# Antibody side chains at a glutaredoxin interface

The target is a bacterial glutaredoxin: MIEIKVLGTGCTKCIKTVEKISKIAKELNINVQVIKETDPEVIMEYGVMTTPAVLINDVNVHSGSIPDRDTIQSWLIN

The starting antibody Fv, numbered sequentially along each chain: VH: QVQLVQSGAEVKKPGSSVKVSCKASGGTSNRYLLSWVRQAPGQGLEYLGEVVPIIDYENYNKKFKGRVTITADKSTSTAYMELSSLRSEDTAVYYCAREVFGPERGSPAMDYWGQGTMVTVSS VL: DVVMTQSPLSLPVTLGQPASISCRSSQSLVYSPGVNLLNWFQQRPGQSPRRLIYKASNRDSGVPDRFSGSGSGTDFTLKISRVEAEDVGVYYCMQSLERPHTFGQGTKLEIK

Predicted starting complex, target first:
């Protein structure tokens, strides 16, 4: 099971990122756990320069925008 | 060393708004939390809200929901707190405070406070 | 909101004697084992607040070692081992676990 952490608080891009990852995982029948991290002090501990930031196994793989479908699929199928 | 310099004292009538500025100097880090705290005469400290500009984060104390707006101007290193629909109980010294993020939660690297801005609300 | 209650609210102390200030929270301030998000601030007369203690017991940079913090869960204490004239002011505890962050009522320390 893939654990995906989305760092960001209350912003439209952050909400849409969580929704898009969840939707694509469901479409692909891949079991994921999407964790939202919204505490600004915790977010900044990860050294994030922009949000939304996406972490897979605590590794930052994407930040600053809503990831596109191909990018999300590469995380889930790889 | 960061210095936070706030705008000068204001006298306001009930029902109006006030906008207090907080200009940072001496530091260049954009990895900080800026908060606003007030203190009514002879009273304790009360948290109004906060922003983290680099991640577009803002959060307000629900007690002030709808009356407090906190903004930041990156180009001038200046933050603002606006309080609307002023009442006599809003008479207080308003402080900005800046926390530079440290290595772990609860351990900020630096803690800085502005000199305070007296806002008096009276008819 | 988390309610923070300090005692005493007024603390007259003789120079060179110890002082102790108590702070109680309406809920646990434990973030993780051994980590309590409780802070102490000092406000000298006519000045802005200054952080003294973070995470219940850690002194901030430049704070004299006569200041110490202790406690866990809901009960916390700030101690000054030997009060000096410069210690006059109001002391606040503040929880930083829940938002909004909340302060105690303050304890006014005076030299008698």
């Amino acid at each position: 099971m893939i654990e995906i952490k989305v760092l960001g608080t209350g912003c439209t891009k952050c909400i849409k990122t969580v929704e898009k990852i969840s939707k694509i995982a469901k479409e692909l029948n891949i079991n994921v756990q999407v964790i939202k991290e919204t505490d600004p002090e915790v977010i900044m501990e990860y050294g994030v320069m922009t949000t939304p930031a996406v972490l897979i196994n605590d590794v930052n793989v994407h930040s600053g925008s809503i990831p596109d479908r191909d990018t999300i699929q590469s995380w889930l199928i790889n | 060393q960061v210095q936070l310099v706030q705008s000068g004292a204001e006298v306001k009538k009930p029902g109006s708004s006030v906008k207090v500025s907080c200009k940072a100097s001496g530091g260049t880090s954009n990895r900080y939390l800026l908060s606003w705290v007030r203190q009514a005469p002879g009273q304790g400290l009360e948290y109004l809200g906060e922003v983290v500009p680099i991640i577009d984060y803002e959060n307000y104390n629900k007690k002030f929901k709808g009356r407090v707006t906190i903004t930041a101007d990156k180009s001038t290193s200046t933050a603002y707190m606006e309080l609307s629909s002023l009442r006599s109980e809003d008479t207080a010294v308003y402080y900005c405070a800046r926390e530079v993020f440290g290595p772990e939660r609860g351990s900020p690297a630096m803690d800085y406070w502005g000199q305070g801005t007296m806002v008096t609300v009276s008819s | 909101d988390v309610v923070m209650t300090q005692s005493p609210l007024s603390l007259p102390v003789t120079l060179g004697q110890p002082a102790s200030i108590s702070c109680r929270s309406s809920q646990s301030l434990v973030y993780s084992p051994g980590v309590n998000l409780l802070n102490w601030f000092q406000q000298r007369p006519g000045q802005s607040p200054r952080r003294l203690i973070y995470k219940a017991s850690n002194r901030d940079s430049g704070v004299p070692d006569r200041f110490s913090g202790s406690g866990s869960g809901t009960d916390f204490t700030l101690k000054i081992s030997r009060v000096e004239a410069e210690d006059v002011g109001v002391y606040y505890c503040m929880q930083s676990l829940e938002r909004p962050h909340t302060f105690g009522q303050g304890t006014k320390l005076e030299i008698k």

All structures and outcomes here are computed predictions, and none has been checked by experiment.

## The heavy-chain loops

Does VH p.Tyr57Val + p.Arg105His affect how the antibody binds? It seems to: predicted binding is weaker than for the starting design, which remains the baseline, the best design so far. VH Tyr57 rests against target Thr9 and Pro40, while the backbone of VH Arg105 hydrogen-bonds to target Glu45. The variant has no reliable modelled pose, so its contacts are unknown and neither replacement can be blamed alone.

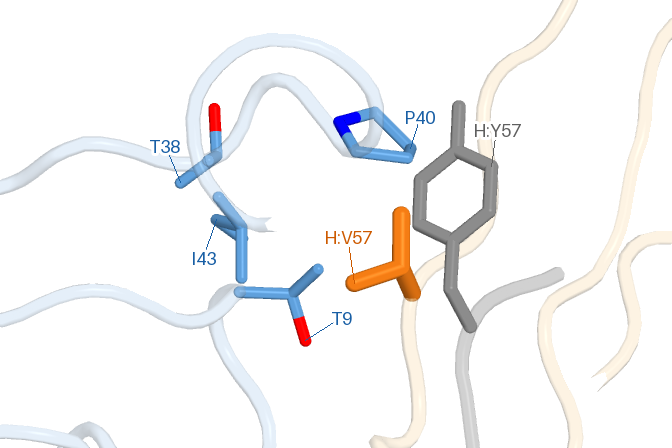
VH p.Tyr57Val beside target Thr9 and Pro40, with the old side chain gray, the new one orange and target residues blue. Only one of the repeated predictions is pictured each time, with dashes for its possible hydrogen bonds; a bond that most other predictions lack is treated as absent in the text.

What verdict would you give VH p.Arg31Ile + p.Ile55Val? Unfavourable; computed binding goes down. VH Arg31 hydrogen-bonds to the backbone of target Met44 and Val48, and VH Ile55 lies against target Pro40, Met44 and Thr51. An isoleucine side chain cannot form those bonds, and valine has less reach than isoleucine. Either could matter, but the new complex is too uncertain to tell.

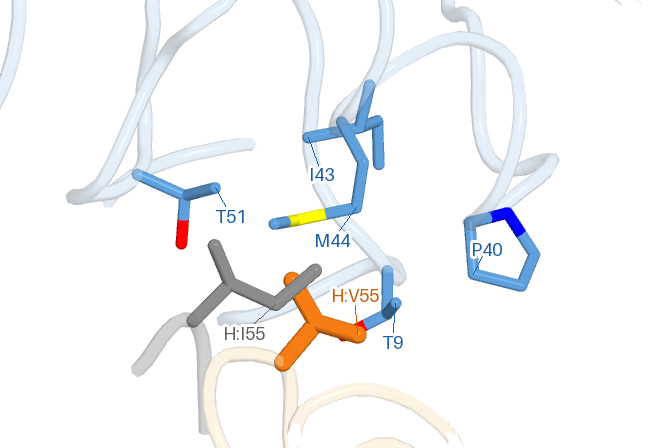
VH p.Ile55Val with target Pro40, Met44 and Thr51.

Would one anticipate that VH p.Glu99Asp binds less well than the baseline? Yes, weaker binding is predicted. VH Glu99, in CDR-H3, sits near target Glu41, bringing negative charges together. Aspartate shortens the side chain but keeps the charge. No dependable pose emerges, and the contacts do not explain why the shorter acid fares worse.

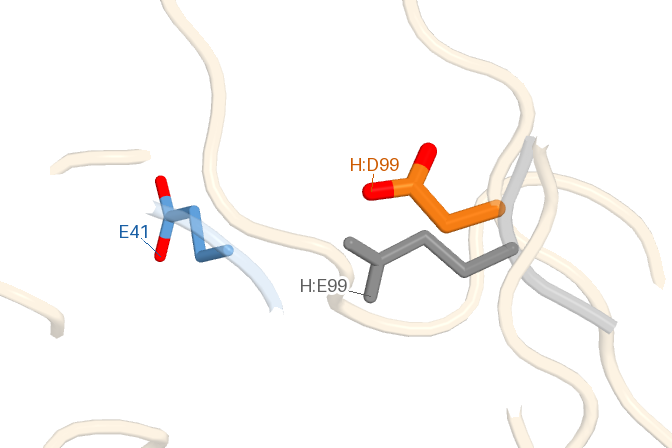
VH p.Glu99Asp near target Glu41.

Does VH p.Phe101Arg + p.Arg105His make a difference? Apparently so: modelled binding weakens. VH Phe101 lays its ring against target Glu41 and Met44, and VH Arg105 meets target Glu45 through its backbone. Arginine might seem suited to these acidic neighbours, but at VH 101 it costs a nonpolar ring. The variant cannot be placed with confidence, and the replacements' effects cannot be separated.

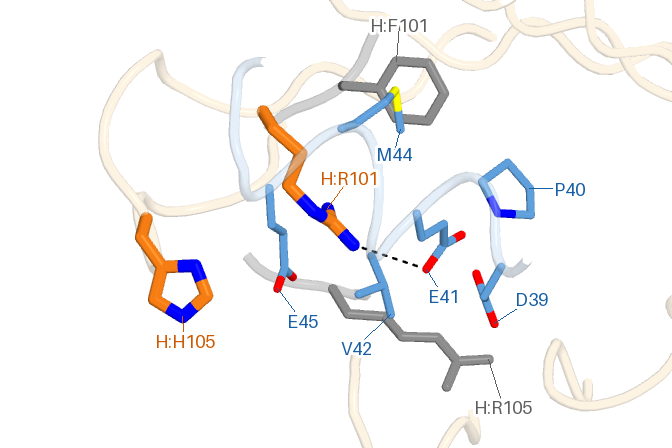
VH p.Phe101Arg + p.Arg105His with target Glu41, Met44 and Glu45.

How would you judge VH p.Ile55Val + p.Tyr57Arg? Unfavourably; predicted binding falls. Both original CDR-H2 residues touch target Pro40, whose ring suits nonpolar partners. Trimming one and putting a charge on the other may spoil that fit, although the variant yields no trustworthy structure to confirm it.

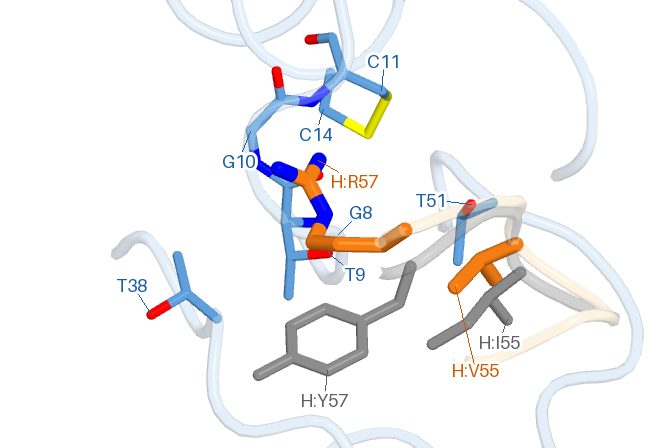
VH p.Ile55Val + p.Tyr57Arg, laid onto the baseline's pose, near target Thr9, Cys11 and Thr51.

Should VH p.Arg31Ile + p.Val52Phe be expected to trail the baseline? Yes, weaker binding is expected. VH Arg31 and Val52 both contact target Met44, on a helix. The variant removes arginine's hydrogen-bonding group and adds a bulky ring that could crowd the methionine. Both explanations are inferences, since its position on the target is unresolved.

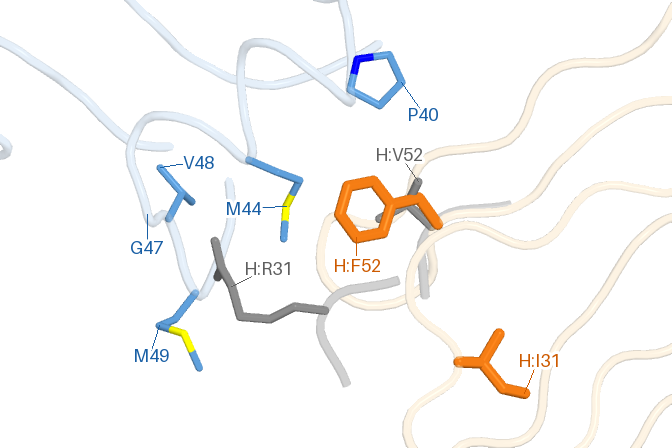
VH p.Arg31Ile + p.Val52Phe, laid onto the baseline's pose, with target Met44, Gly47 and Val48.

## VH position 101 and the target helix

Does VH p.Phe101Gln alter binding? It seems to: computed binding weakens. A flexible amide replaces the ring that touches target Glu41 and Met44, and no convincing pose remains. Because this replacement comes alone, it suggests that the ring's broad nonpolar face matters here.

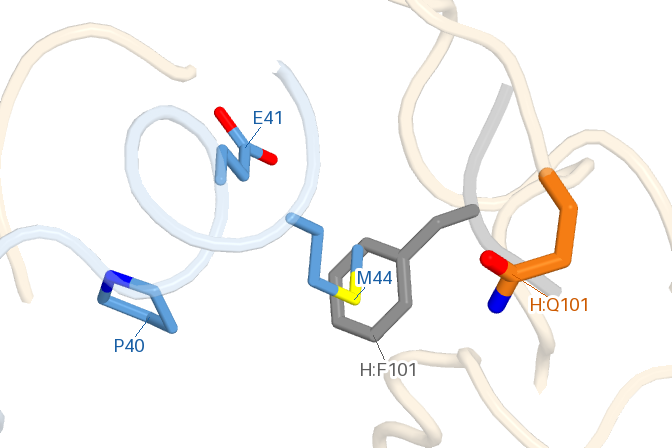
VH p.Phe101Gln with target Pro40, Glu41 and Met44.

What is your verdict on VH p.Ile54Leu + p.Phe101Thr? Unfavourable; modelled binding drops. VH Ile54 nestles against target Met44 and Met49, and leucine keeps its size but moves the branch. Threonine offers target Glu41 and Met44 much less surface than VH Phe101 does. Losing the ring may be enough to explain the result, but the new contacts cannot be established.

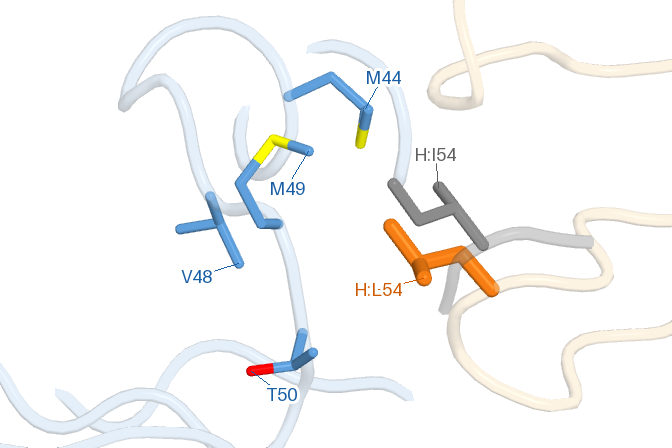
VH p.Ile54Leu, laid onto the baseline's pose, beside target Met44 and Met49.

Would one anticipate weaker binding from VH p.Phe101Met? Yes, that is the prediction, again without a settled pose. Methionine is hydrophobic like phenylalanine, but flexible and without a ring. Hydrophobicity alone therefore seems insufficient against target Glu41 and Met44; shape probably counts too.

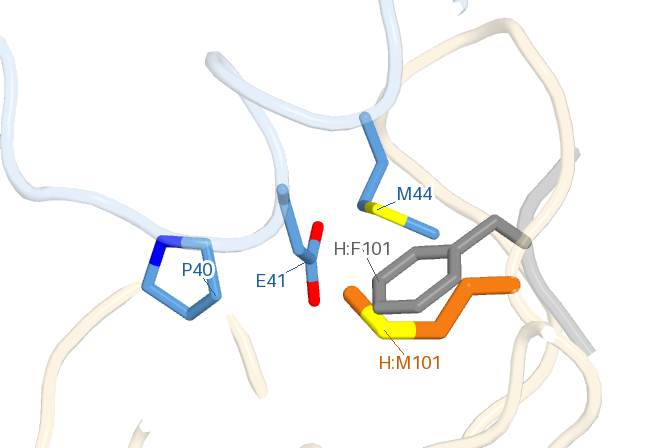
VH p.Phe101Met with target Pro40, Glu41 and Met44.

Does VH p.Phe101Trp affect binding? It seems to: predicted binding improves, and this variant becomes the baseline. Tryptophan keeps phenylalanine's contacts with target Glu41 and Met44 and extends to Glu45, so its larger ring system plausibly covers the helix better. Elsewhere, VH Leu33 now touches target Glu41, while VH Arg105 meets target Tyr46 and hydrogen-bonds to the backbone of target Asp58. VH Ile55 loses contact with target Met44.

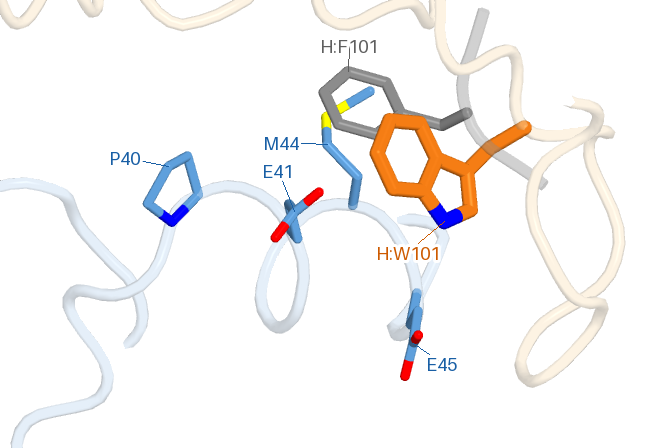
VH p.Phe101Trp with target Glu41, Met44 and Glu45.

## The acidic patch around target Glu41

What verdict would you give VL p.Leu97Ile + p.His101Lys? Favourable; computed binding goes up, and both replacements join the baseline. In CDR-L3, VL His101 only grazes target Glu41, whereas the longer, positively charged lysine forms a salt bridge with it. VL Leu97 brushes target Asp39, and isoleucine makes no lasting contact. VL Tyr31 also gains contact with target Asp39, though VH Glu50 now lies near the like charge of target Glu41. The salt bridge is a plausible contributor, but this pair does not isolate it.

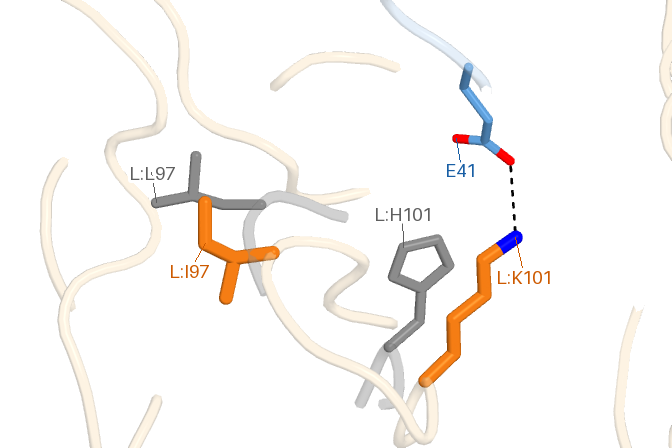
VL p.Leu97Ile + p.His101Lys with target Glu41.

Would one expect VH p.Glu99Leu + VL p.Tyr31Lys to bind less well than the baseline? No; better binding is predicted, and both replacements are carried forward. Leucine at VH 99 turns a likely repulsion from target Glu41 into a packing contact. In CDR-L1, VL Tyr31 hydrogen-bonds to target Glu37 and touches target Asp39 and Val42; lysine trades these for a salt bridge with Glu37. Both changes appear to suit an acidic surface, though their shares are unknown. The gain comes despite VH Arg31 losing its hydrogen bond to the backbone of target Val48.

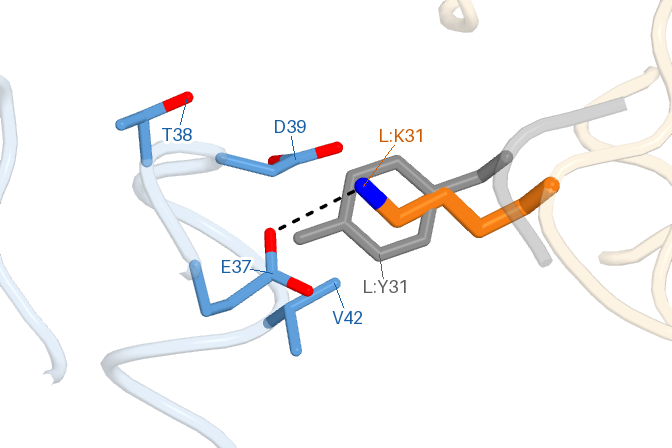
VL p.Tyr31Lys with target Glu37, Asp39 and Val42.

## Packing and charge across both chains

Does VH p.Arg31Thr + p.Trp101Leu change binding? It seems to: modelled binding weakens sharply, so the baseline stands. VH Arg31 hydrogen-bonds to the backbone of target Met44 and lies along Met44, Gly47 and Met49; threonine keeps only the packing against Met44. VH Trp101 spans target Glu41, Met44 and Glu45, while leucine reaches only Glu45.

VH Val52 and Ile54 also lose target Met44, and VH Arg105 loses a salt bridge with target Asp58. The smaller side chains together seem to loosen the enclosure around the methionine, which new contacts from VH Leu33 and VL Arg99 to target Pro40 do not offset.

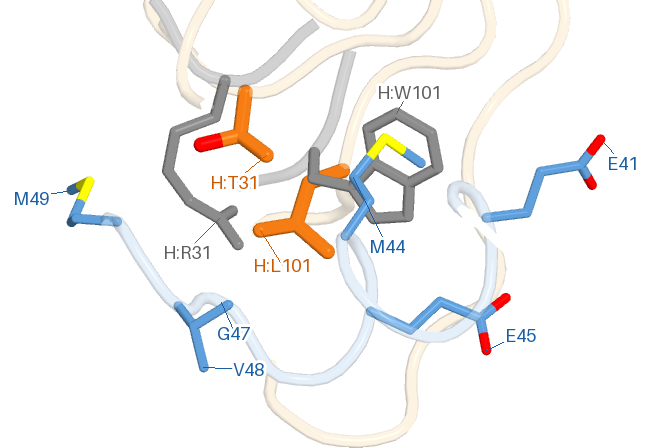
VH p.Arg31Thr + p.Trp101Leu with target Glu41, Met44, Glu45 and Met49.

How would you rate VH p.Tyr57Leu + VL p.Arg99Lys? Unfavourably; predicted binding goes down. Leucine preserves tyrosine's contacts with target Thr9 and Pro40, and VH Ile55 now touches that threonine too. VL Arg99 forms salt bridges with target Asp39 and Glu41, but lysine finds no stable partner. Arginine's reach and forked tip may matter beyond its charge, although the VH replacement could also contribute.

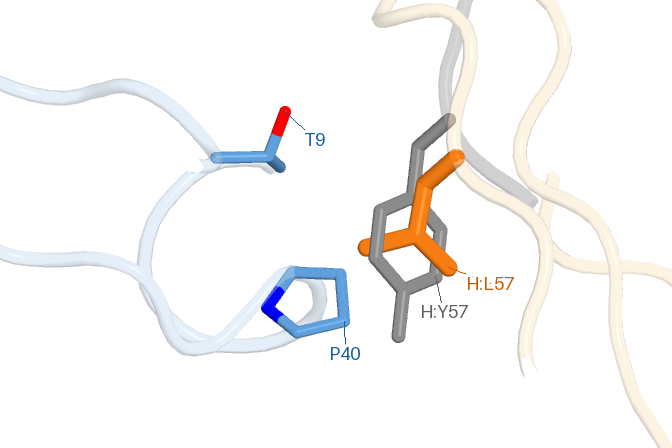
VH p.Tyr57Leu beside target Thr9 and Pro40.

Would one anticipate that VL p.Lys101Phe falls short of the baseline? Yes, far weaker binding is predicted, with no credible pose. Phenylalanine cannot reproduce lysine's salt bridge with target Glu41. Since VH Glu50 is also near that glutamate, removing the positive charge may both cost an attraction and leave a repulsion unbalanced.

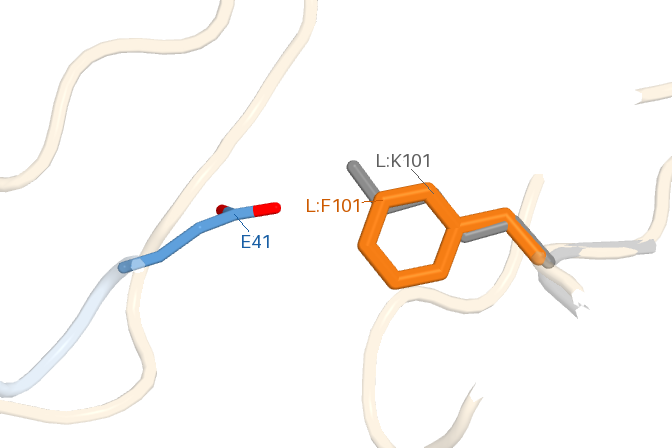
VL p.Lys101Phe, laid onto the baseline's pose, near target Glu41.

Does VH p.Trp101His + VL p.Lys31Arg influence binding? Apparently so: computed binding weakens. The smaller histidine ring keeps target Met44 but gives up Glu41 and Glu45. At VL 31, arginine exchanges lysine's salt bridge with target Glu37 for one with target Glu45 and touches target Val42. VH Leu99 loses target Glu41, while VH Arg31 regains its bond to the backbone of target Val48. Reduced coverage of the helix fits the result, but either replacement could be responsible.

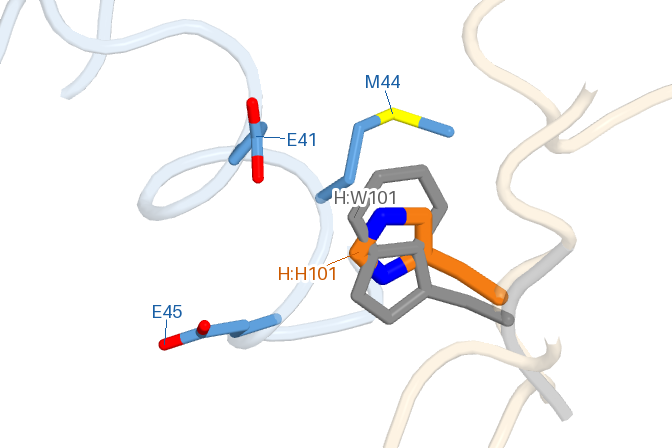
VH p.Trp101His with target Glu41, Met44 and Glu45.

What verdict would you give VH p.Arg31Leu + VL p.Lys55Arg? Neutral; predicted binding is about level, and the baseline is kept. Leucine loses arginine's hydrogen bond but still lies against target Met44, Gly47 and Met49. In CDR-L2, arginine preserves VL Lys55's salt bridge with target Glu45. VH Leu33 gains contact with target Pro40, and VH Ile55 with target Met44. Packing may thus matter more than hydrogen bonding at VH 31, unless opposing effects cancel.

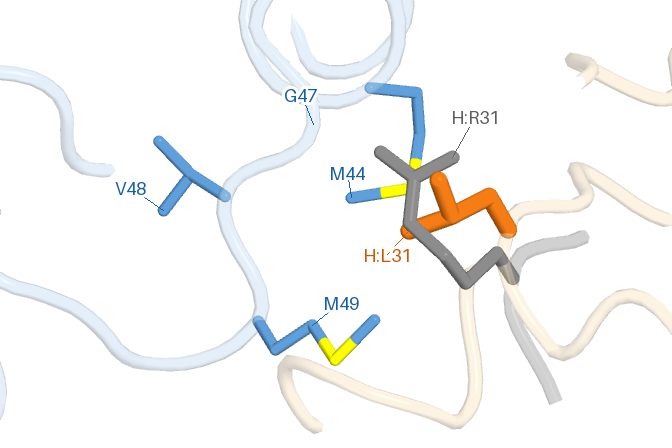
VH p.Arg31Leu with target Met44, Gly47 and Met49.

## The whole interface

The best design overall carries VH p.Glu99Leu + p.Phe101Trp and VL p.Tyr31Lys + p.Leu97Ile + p.His101Lys, and is predicted to bind far better than the start.

Its sequence: VH: QVQLVQSGAEVKKPGSSVKVSCKASGGTSNRYLLSWVRQAPGQGLEYLGEVVPIIDYENYNKKFKGRVTITADKSTSTAYMELSSLRSEDTAVYYCARLVWGPERGSPAMDYWGQGTMVTVSS VL: DVVMTQSPLSLPVTLGQPASISCRSSQSLVKSPGVNLLNWFQQRPGQSPRRLIYKASNRDSGVPDRFSGSGSGTDFTLKISRVEAEDVGVYYCMQSIERPKTFGQGTKLEIK

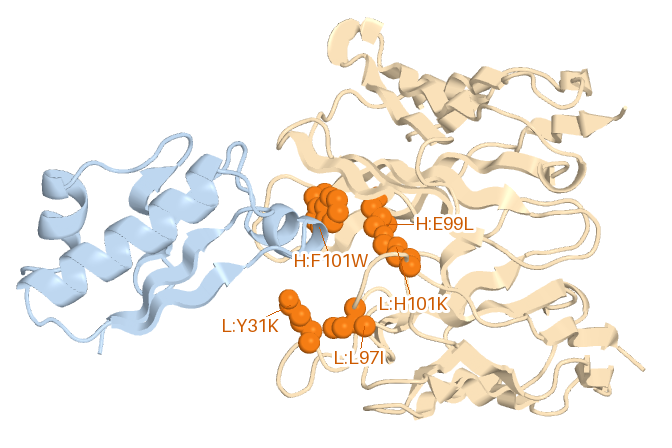
The final complex, with the target pale blue, the antibody pale orange and side chains that differ from the start as orange spheres.

## What this glutaredoxin wants from a binder

The predictions favour close packing around target Met44. VH 101 does best with a large aromatic side chain: in single replacements, tryptophan outperforms phenylalanine, which outperforms methionine and glutamine. VH Val52 and Ile54 add nonpolar contacts to the same target residue. VH 31 seems to need a side chain that also reaches target Gly47 and Met49, as arginine and leucine do. Nearby, VH Ile55 meets target Thr51, and VH Tyr57 covers target Thr9 and Pro40.

They also favour positive light-chain residues opposite the target's acids: VL Lys101 for Glu41, VL Arg99 for Asp39 and Glu41, VL Lys31 for Glu37, and lysine or arginine at VL 55 for Glu45. At VH 99, uncharged leucine appears preferable to an acid. Apart from the loss of VL Lys101, the evidence for these choices comes from paired replacements and is less certain.

The predictions argue against a smaller or non-aromatic side chain at VH 101, negative charge at VH 99 and removing the positive charge at VL 101. Avoid assuming, too, that lysine and arginine are interchangeable, since on this surface the swap can keep a salt bridge, move it or lose it.